Researcher: The target is 16S rRNA aminocarboxypropyltransferase, with this sequence: MIRLYAFRDNSCDPRKCTVKRMEKWEMVRVVDSLDRIPRSSLILDPTAEQALSPADRGIPSITALDCSWEVLDTRTIKRWPTRRALPYLVAANPVNFGRPLRLTSVEAFAAALYILGEEDQARQVLSKFNWGLHFLELNAEPLGEYAAAKNSAEVVEIQSYYL

The starting binder is a nanobody: EVQLVESGGGVVQPGGSLRLSCAASGFSISGYGMYWYRQAAGIERELIARINGRDYTWYVDSVKGRFTISRDNSENTMYLQMNSLRAEDTGLYYCAKFEFIPGTFEVEEIWGQGTLVTVSS

How does it sit on the target?

Modeller: The structures and binding outcomes here are all computed, and none has been measured. Numbering is sequential along each chain, with no antibody scheme.

The binder's CDR1 and CDR2 loops hold the end of the target chain. Binder Gly33 and Gly53 form backbone hydrogen bonds with target Leu163 and Tyr161, while binder Arg50 and Arg54 form salt bridges with target Glu141 and Glu145. CDR3 also touches the chain end and, together with framework residues, covers the target loop from Phe97 to Arg102. This design is the reference until a step improves on it.

Researcher: Is the Y35F variant expected to keep, gain or lose binding to the target?

Modeller: It is expected to keep it. Binder Tyr35, in CDR1, hydrogen bonds to target Tyr88 and the backbone of target Tyr162. Phenylalanine lacks the hydroxyl for those bonds but rests against Tyr88. The salt bridge from binder Arg50 to target Glu141 also disappears. Ring packing may be enough here, but with no gain, Tyr35 stays.

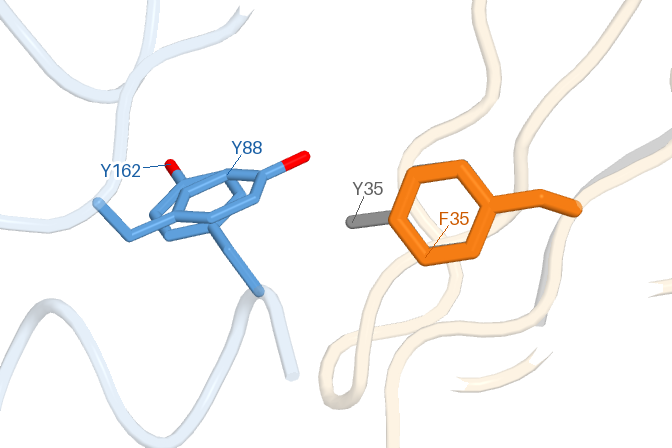
Y35F beside target Tyr88 and Tyr162, with the old side chain in gray, the new one in orange and target residues in blue. Here and below, any dashes link polar atoms that lie close in one sampled model; only those that persist from model to model count as bonds in the text.

Researcher: Would N52G hurt how this binder sticks?

Modeller: Yes, it's predicted to hurt. Binder Asn52, in CDR2, lies against target Tyr162. The glycine variant has no reliable placement, so its contacts are unknown. Removing the side chain plausibly sacrifices that packing and loosens the loop.

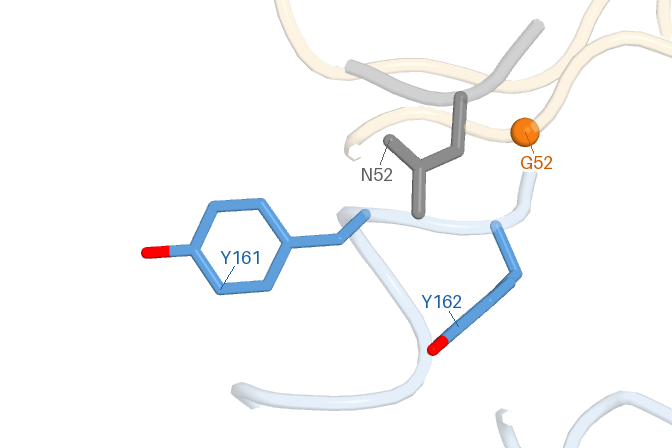
N52G beside target Tyr161 and Tyr162.

Researcher: What does V107W do to affinity?

Modeller: It reduces predicted affinity. Binder Val107, in CDR3, nestles against target Pro100 and Leu101. Tryptophan may be too bulky for a spot that accommodates a small hydrophobic group, though the variant's structure is too uncertain to show a clash.

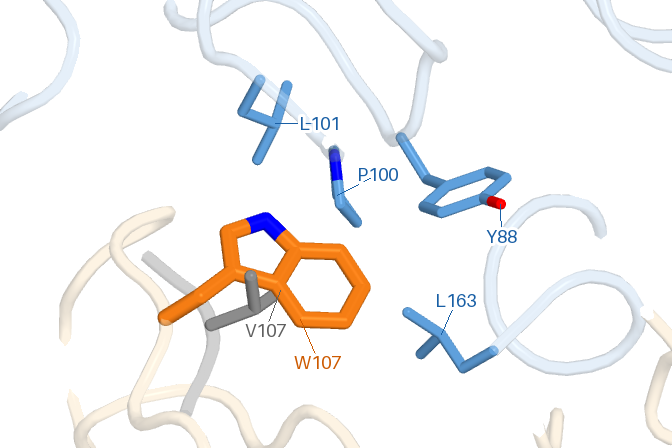
V107W with target Tyr88, Pro100, Leu101 and Leu163.

Researcher: Is the Y35I variant a weaker or stronger partner?

Modeller: Weaker, the prediction suggests, and it has no dependable bound arrangement. Isoleucine cannot make tyrosine's hydrogen bonds to target Tyr88 and Tyr162. Neither can phenylalanine, which is tolerated, so I infer that the flat ring offers something a branched hydrophobic side chain does not.

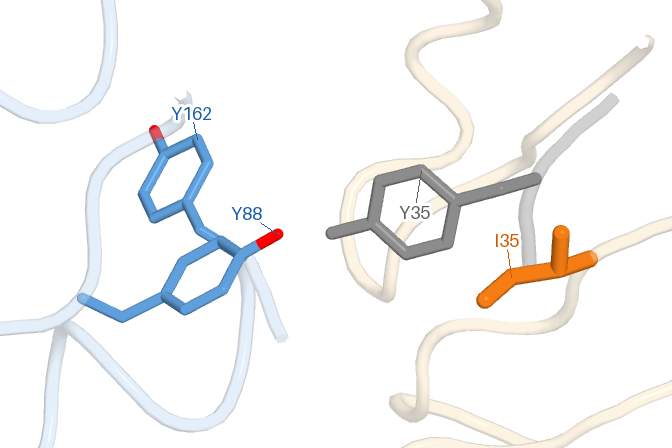
Y35I beside target Tyr88 and Tyr162.

Researcher: Should N52G+E109R keep, gain or lose binding?

Modeller: It is predicted to lose binding. Besides removing the asparagine that meets target Tyr162, it reverses the charge of binder Glu109 in CDR3, which forms salt bridges with target Arg99 and Arg102. Repulsion is plausible, but there is no trustworthy structure to check. N52G is already unfavorable alone, so this step cannot establish what E109R costs.

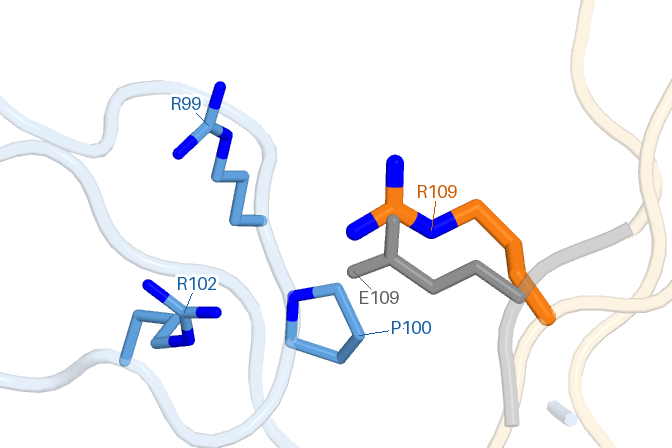
E109R with target Arg99, Pro100 and Arg102.

Researcher: Would F98M hurt the binder's hold?

Modeller: No, no real effect is predicted. Binder Phe98, in CDR3, contacts target Pro100, and methionine reaches both Pro100 and target Tyr88. A flexible hydrophobic chain seems able to stand in for the ring, but the added contact brings no advantage, and Phe98 stays.

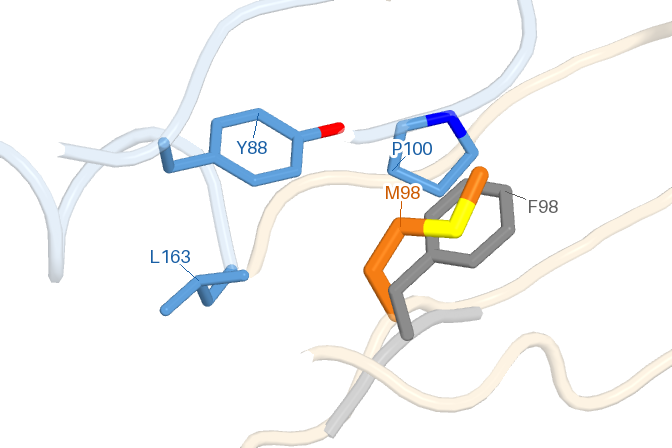
F98M with target Tyr88, Pro100 and Leu163.

Researcher: How does Y35D affect affinity?

Modeller: It lowers the computed affinity. Aspartate puts a short, charged group where tyrosine reaches target Tyr88 and Tyr162. The new contacts cannot be assigned with confidence, but the result fits a preference for a ring, and partly burying a charge could add a penalty.

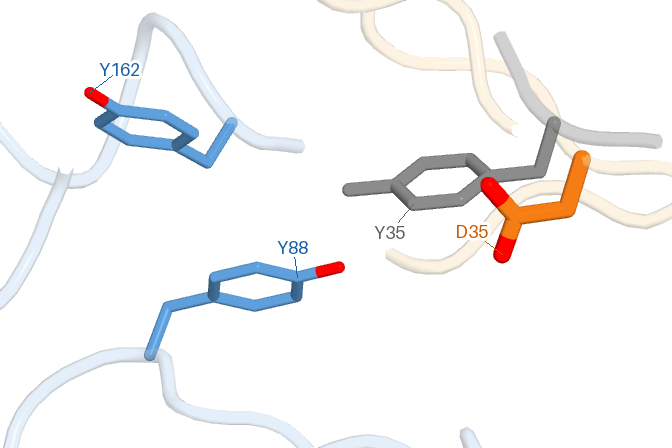
Y35D beside target Tyr88 and Tyr162.

Researcher: Does G33S make a weaker or stronger partner?

Modeller: A weaker one, as modelled. Binder Gly33, in CDR1, bonds backbone to backbone with target Leu163. Such a close approach may leave little room for even serine, or may need a backbone shape that favors glycine. The variant's placement is too uncertain to tell.

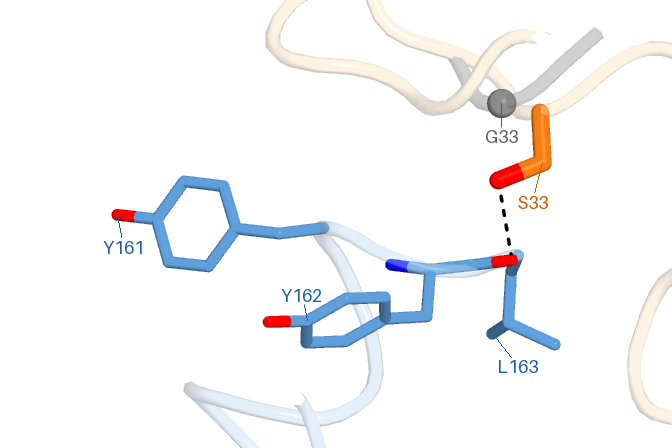
G33S with target Tyr161, Tyr162 and Leu163.

Researcher: Is F100L expected to keep, gain or lose binding?

Modeller: It is expected to gain, by a large margin. Binder Phe100, in CDR3, lies against target Gln159 and Leu163, whereas leucine touches only Leu163. The contacts alone don't explain the gain, though the rigid ring may fit awkwardly beside the chain end. The F100L variant becomes the reference.

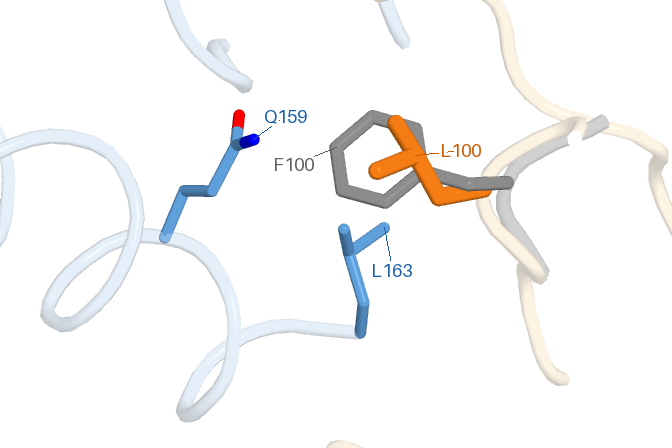
F100L beside target Gln159 and Leu163.

Researcher: Would adding Y32K hurt how it sticks?

Modeller: No, it's predicted to help. Binder Tyr32, in CDR1, rests on target Leu163, and so does lysine, whose long hydrocarbon stem can lie along a leucine. With the same partner before and after, the cause is unclear, although a slimmer side chain may fit better. The reference now carries Y32K+F100L.

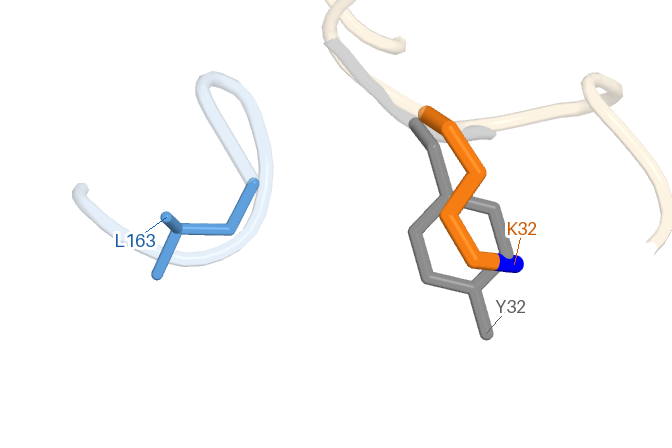
Y32K beside target Leu163.

Researcher: What does L100Q do to affinity?

Modeller: It leaves predicted affinity about the same. Glutamine keeps leucine's contact with target Leu163 despite being polar. That suggests the earlier gain at this position owes more to size or shape than to leucine's hydrophobicity. Binder Leu100 stays.

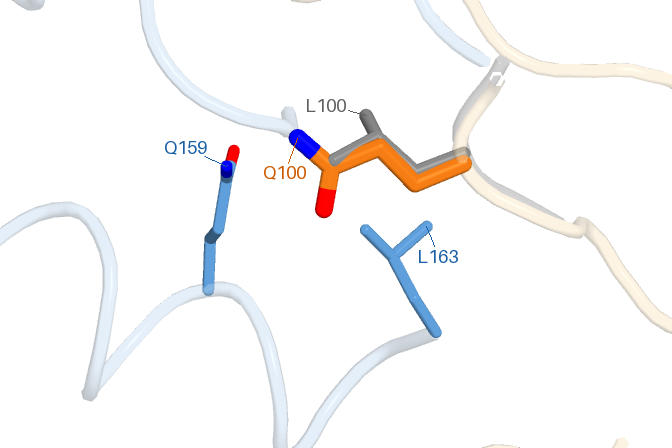
L100Q beside target Gln159 and Leu163.

Researcher: Is the Y56S+E99R variant a weaker or stronger partner?

Modeller: Stronger, by prediction. Binder Tyr56, in CDR2, only grazes target Glu141, while serine hydrogen bonds to it. Binder Glu99, in CDR3, has no consistent target contact, and arginine just brushes target Leu163. The new hydrogen bond could help, as could trading negative charge for positive near the end of the target chain. Neither substitution appears alone, so neither can take the credit. Both join the reference.

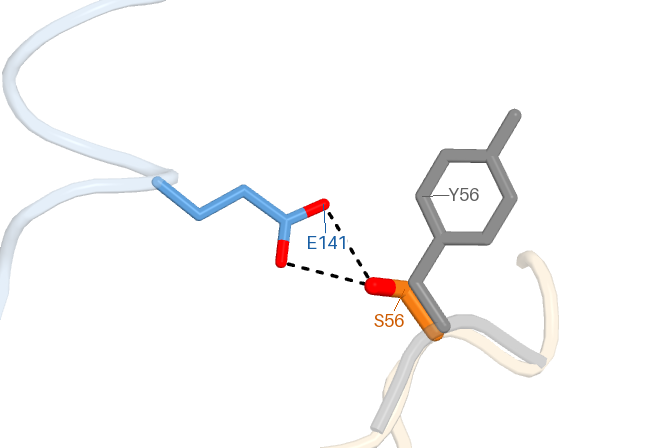
Y56S beside target Glu141.

Researcher: Would Y35W+W58F keep, gain or lose binding?

Modeller: It is expected to lose binding. Tryptophan at binder position 35 presses against target Tyr88, Tyr162 and Leu163 but lacks tyrosine's hydrogen bonds. At position 58 in CDR2, phenylalanine retains tryptophan's contact with target Leu138. Elsewhere, binder Lys32, Phe98 and Glu109 lose the packing they have in the reference against target Leu163, Tyr88 and Pro100, respectively. The larger ring at 35 may displace its neighbors, though W58F could share the blame.

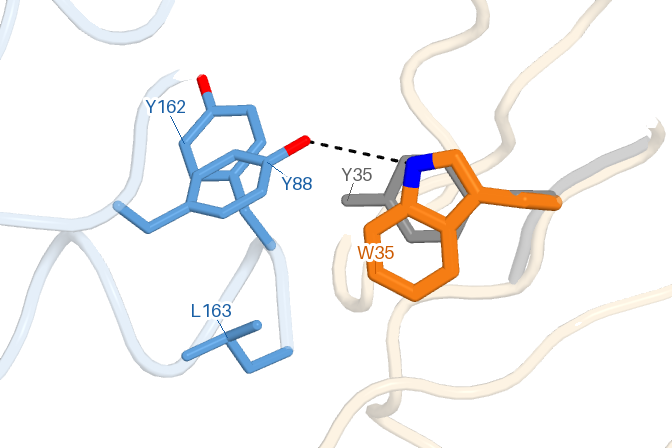
Y35W with target Tyr88, Tyr162 and Leu163.

Researcher: Would G33W hurt the binder's grip?

Modeller: Yes, it's predicted to hurt badly. It puts the largest side chain where the binder's backbone bonds to target Leu163, and no credible bound structure emerges. With serine also unfavorable, the likeliest reading is that this position has no space to spare.

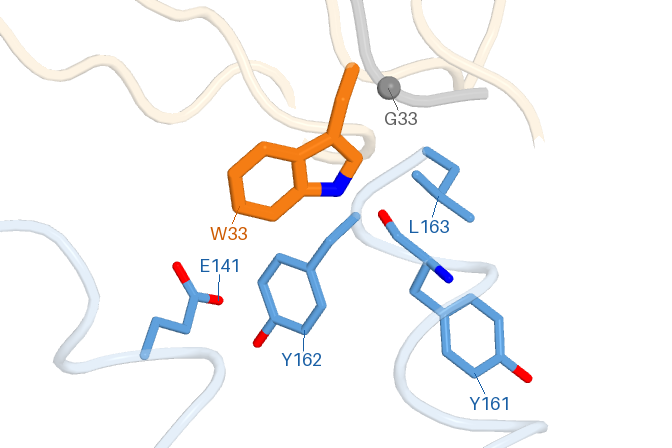
G33W with target Glu141, Tyr161, Tyr162 and Leu163.

Researcher: What happens to affinity with N52F?

Modeller: Modelled affinity falls. Phenylalanine still meets target Tyr162, but binder Arg50 loses its own contact with that residue and its salt bridge to target Glu141, bonding instead to the backbone of target Leu138. Binder Lys32 leaves target Leu163, and binder Arg45 comes near the similarly charged target Arg99. Since glycine also fares worse, asparagine's modest size and polarity seem to suit this spot.

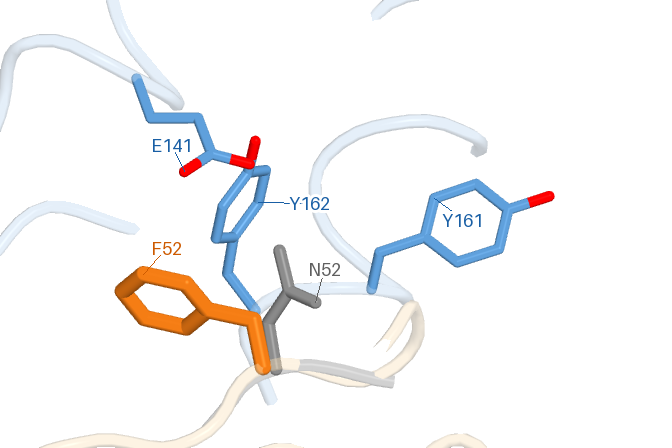
N52F with target Glu141, Tyr161 and Tyr162.

Researcher: Is the D55G variant a weaker or stronger partner?

Modeller: Neither, according to the prediction. Binder Asp55 is in CDR2 but makes no lasting contact with the target, and glycine makes none either, which probably explains the indifference. The reference is unchanged.

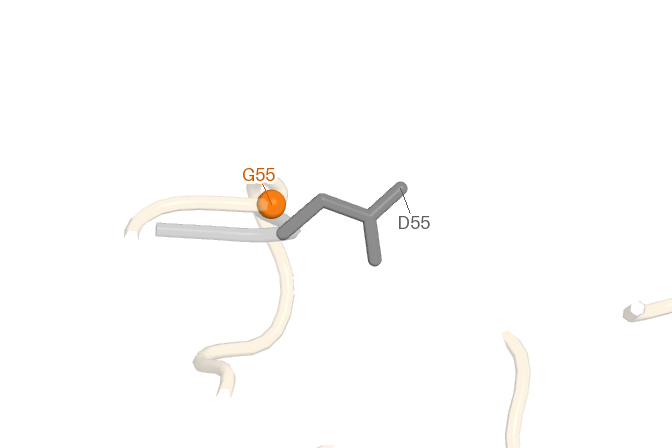
D55G, with no target residue near enough to be drawn.

Researcher: Is R54Y likely to keep, gain or lose binding?

Modeller: It is predicted to keep it. Binder Arg54, in CDR2, forms a salt bridge with target Glu145 and leans on target Tyr161. Tyrosine preserves that packing and hydrogen bonds to target Glu141, Glu145 and Tyr162. Binder Gly33 and Lys97 also gain hydrogen bonds to the backbones of target Tyr161 and Leu163, respectively. These may only offset the lost salt bridge, since polar groups must shed water to pair up. Arg54 stays.

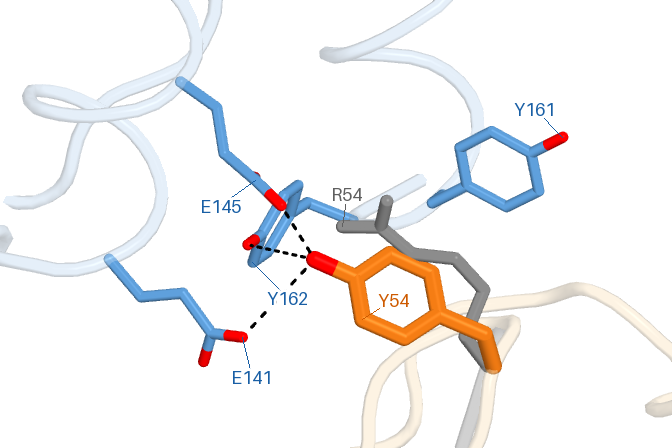
R54Y with target Glu141, Glu145, Tyr161 and Tyr162.

Researcher: Would K32V hurt how the binder sticks?

Modeller: No, little change is expected. Valine touches target Leu163 as lysine does, and binder Lys97 gains a hydrogen bond to that residue's backbone. A positive charge at position 32 therefore looks unnecessary, and the benefit of Y32K may come from removing the bulky ring. Lys32 stays.

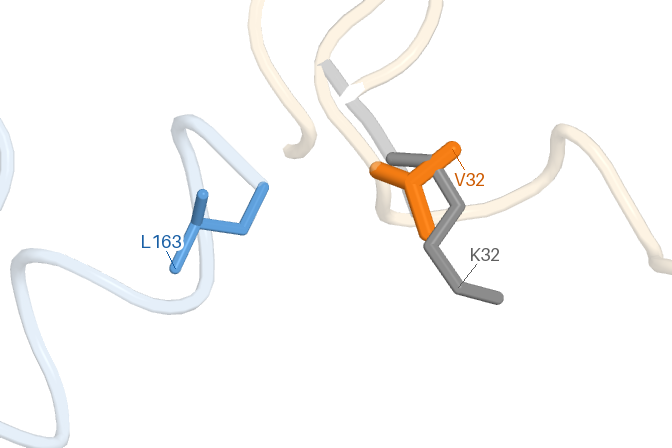
K32V beside target Leu163.

Researcher: Which design comes out best overall?

Modeller: The one carrying Y32K+Y56S+E99R+F100L. Its predicted binding is far better than the starting design's, and its interface is modelled with confidence.

Its sequence is: EVQLVESGGGVVQPGGSLRLSCAASGFSISGKGMYWYRQAAGIERELIARINGRDSTWYVDSVKGRFTISRDNSENTMYLQMNSLRAEDTGLYYCAKFRLIPGTFEVEEIWGQGTLVTVSS

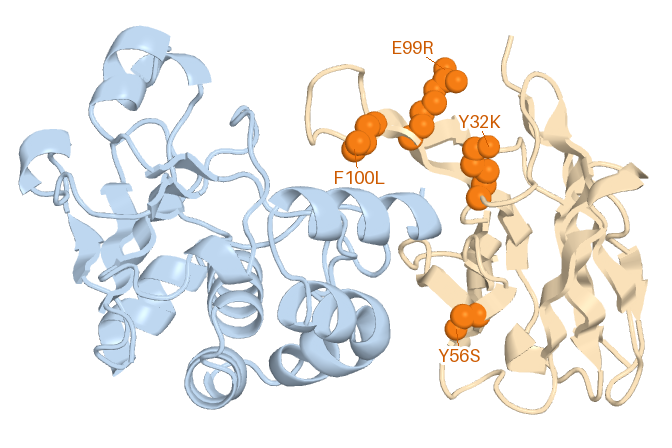
The whole final complex, with the target in pale blue, the binder in pale orange and the side chains that differ from the start as orange spheres.

Researcher: What does this target want from a binder?

Modeller: The predictions favor a close fit around target Tyr161, Tyr162 and Leu163. On the binder, that means backbone hydrogen bonds from Gly33 and Gly53, tyrosine or phenylalanine at 35, and asparagine at 52. Beside target Leu163, nonaromatic side chains do better than the starting rings: lysine or valine at binder position 32, and leucine or glutamine at 100.

They also favor polar partners for target Glu141 and Glu145, supplied by binder Arg50 and either arginine or tyrosine at 54. Binder Ser56 adds to these, though its benefit is seen only together with binder Arg99.

Across the rest of the modelled interface, binder Glu109 pairs with target Arg99 and Arg102, and the compact binder Val107 fits against target Pro100 and Leu101, with phenylalanine or methionine serving at binder position 98. Binder Trp58 covers target Leu138, binder Phe105 fills a broad patch including target Ala51, Ala85 and Val156, and framework Tyr37, Glu46, Leu47 and Trp111 line the target loop. None of this last group is varied alone, so their importance is inferred from contacts.

The predictions argue against adding a side chain at binder position 33, using isoleucine or aspartate at 35, glycine or phenylalanine at 52, or tryptophan at 107. Y35W+W58F is unfavorable as a pair, and reversing the charge at 109 is suspect on chemical grounds.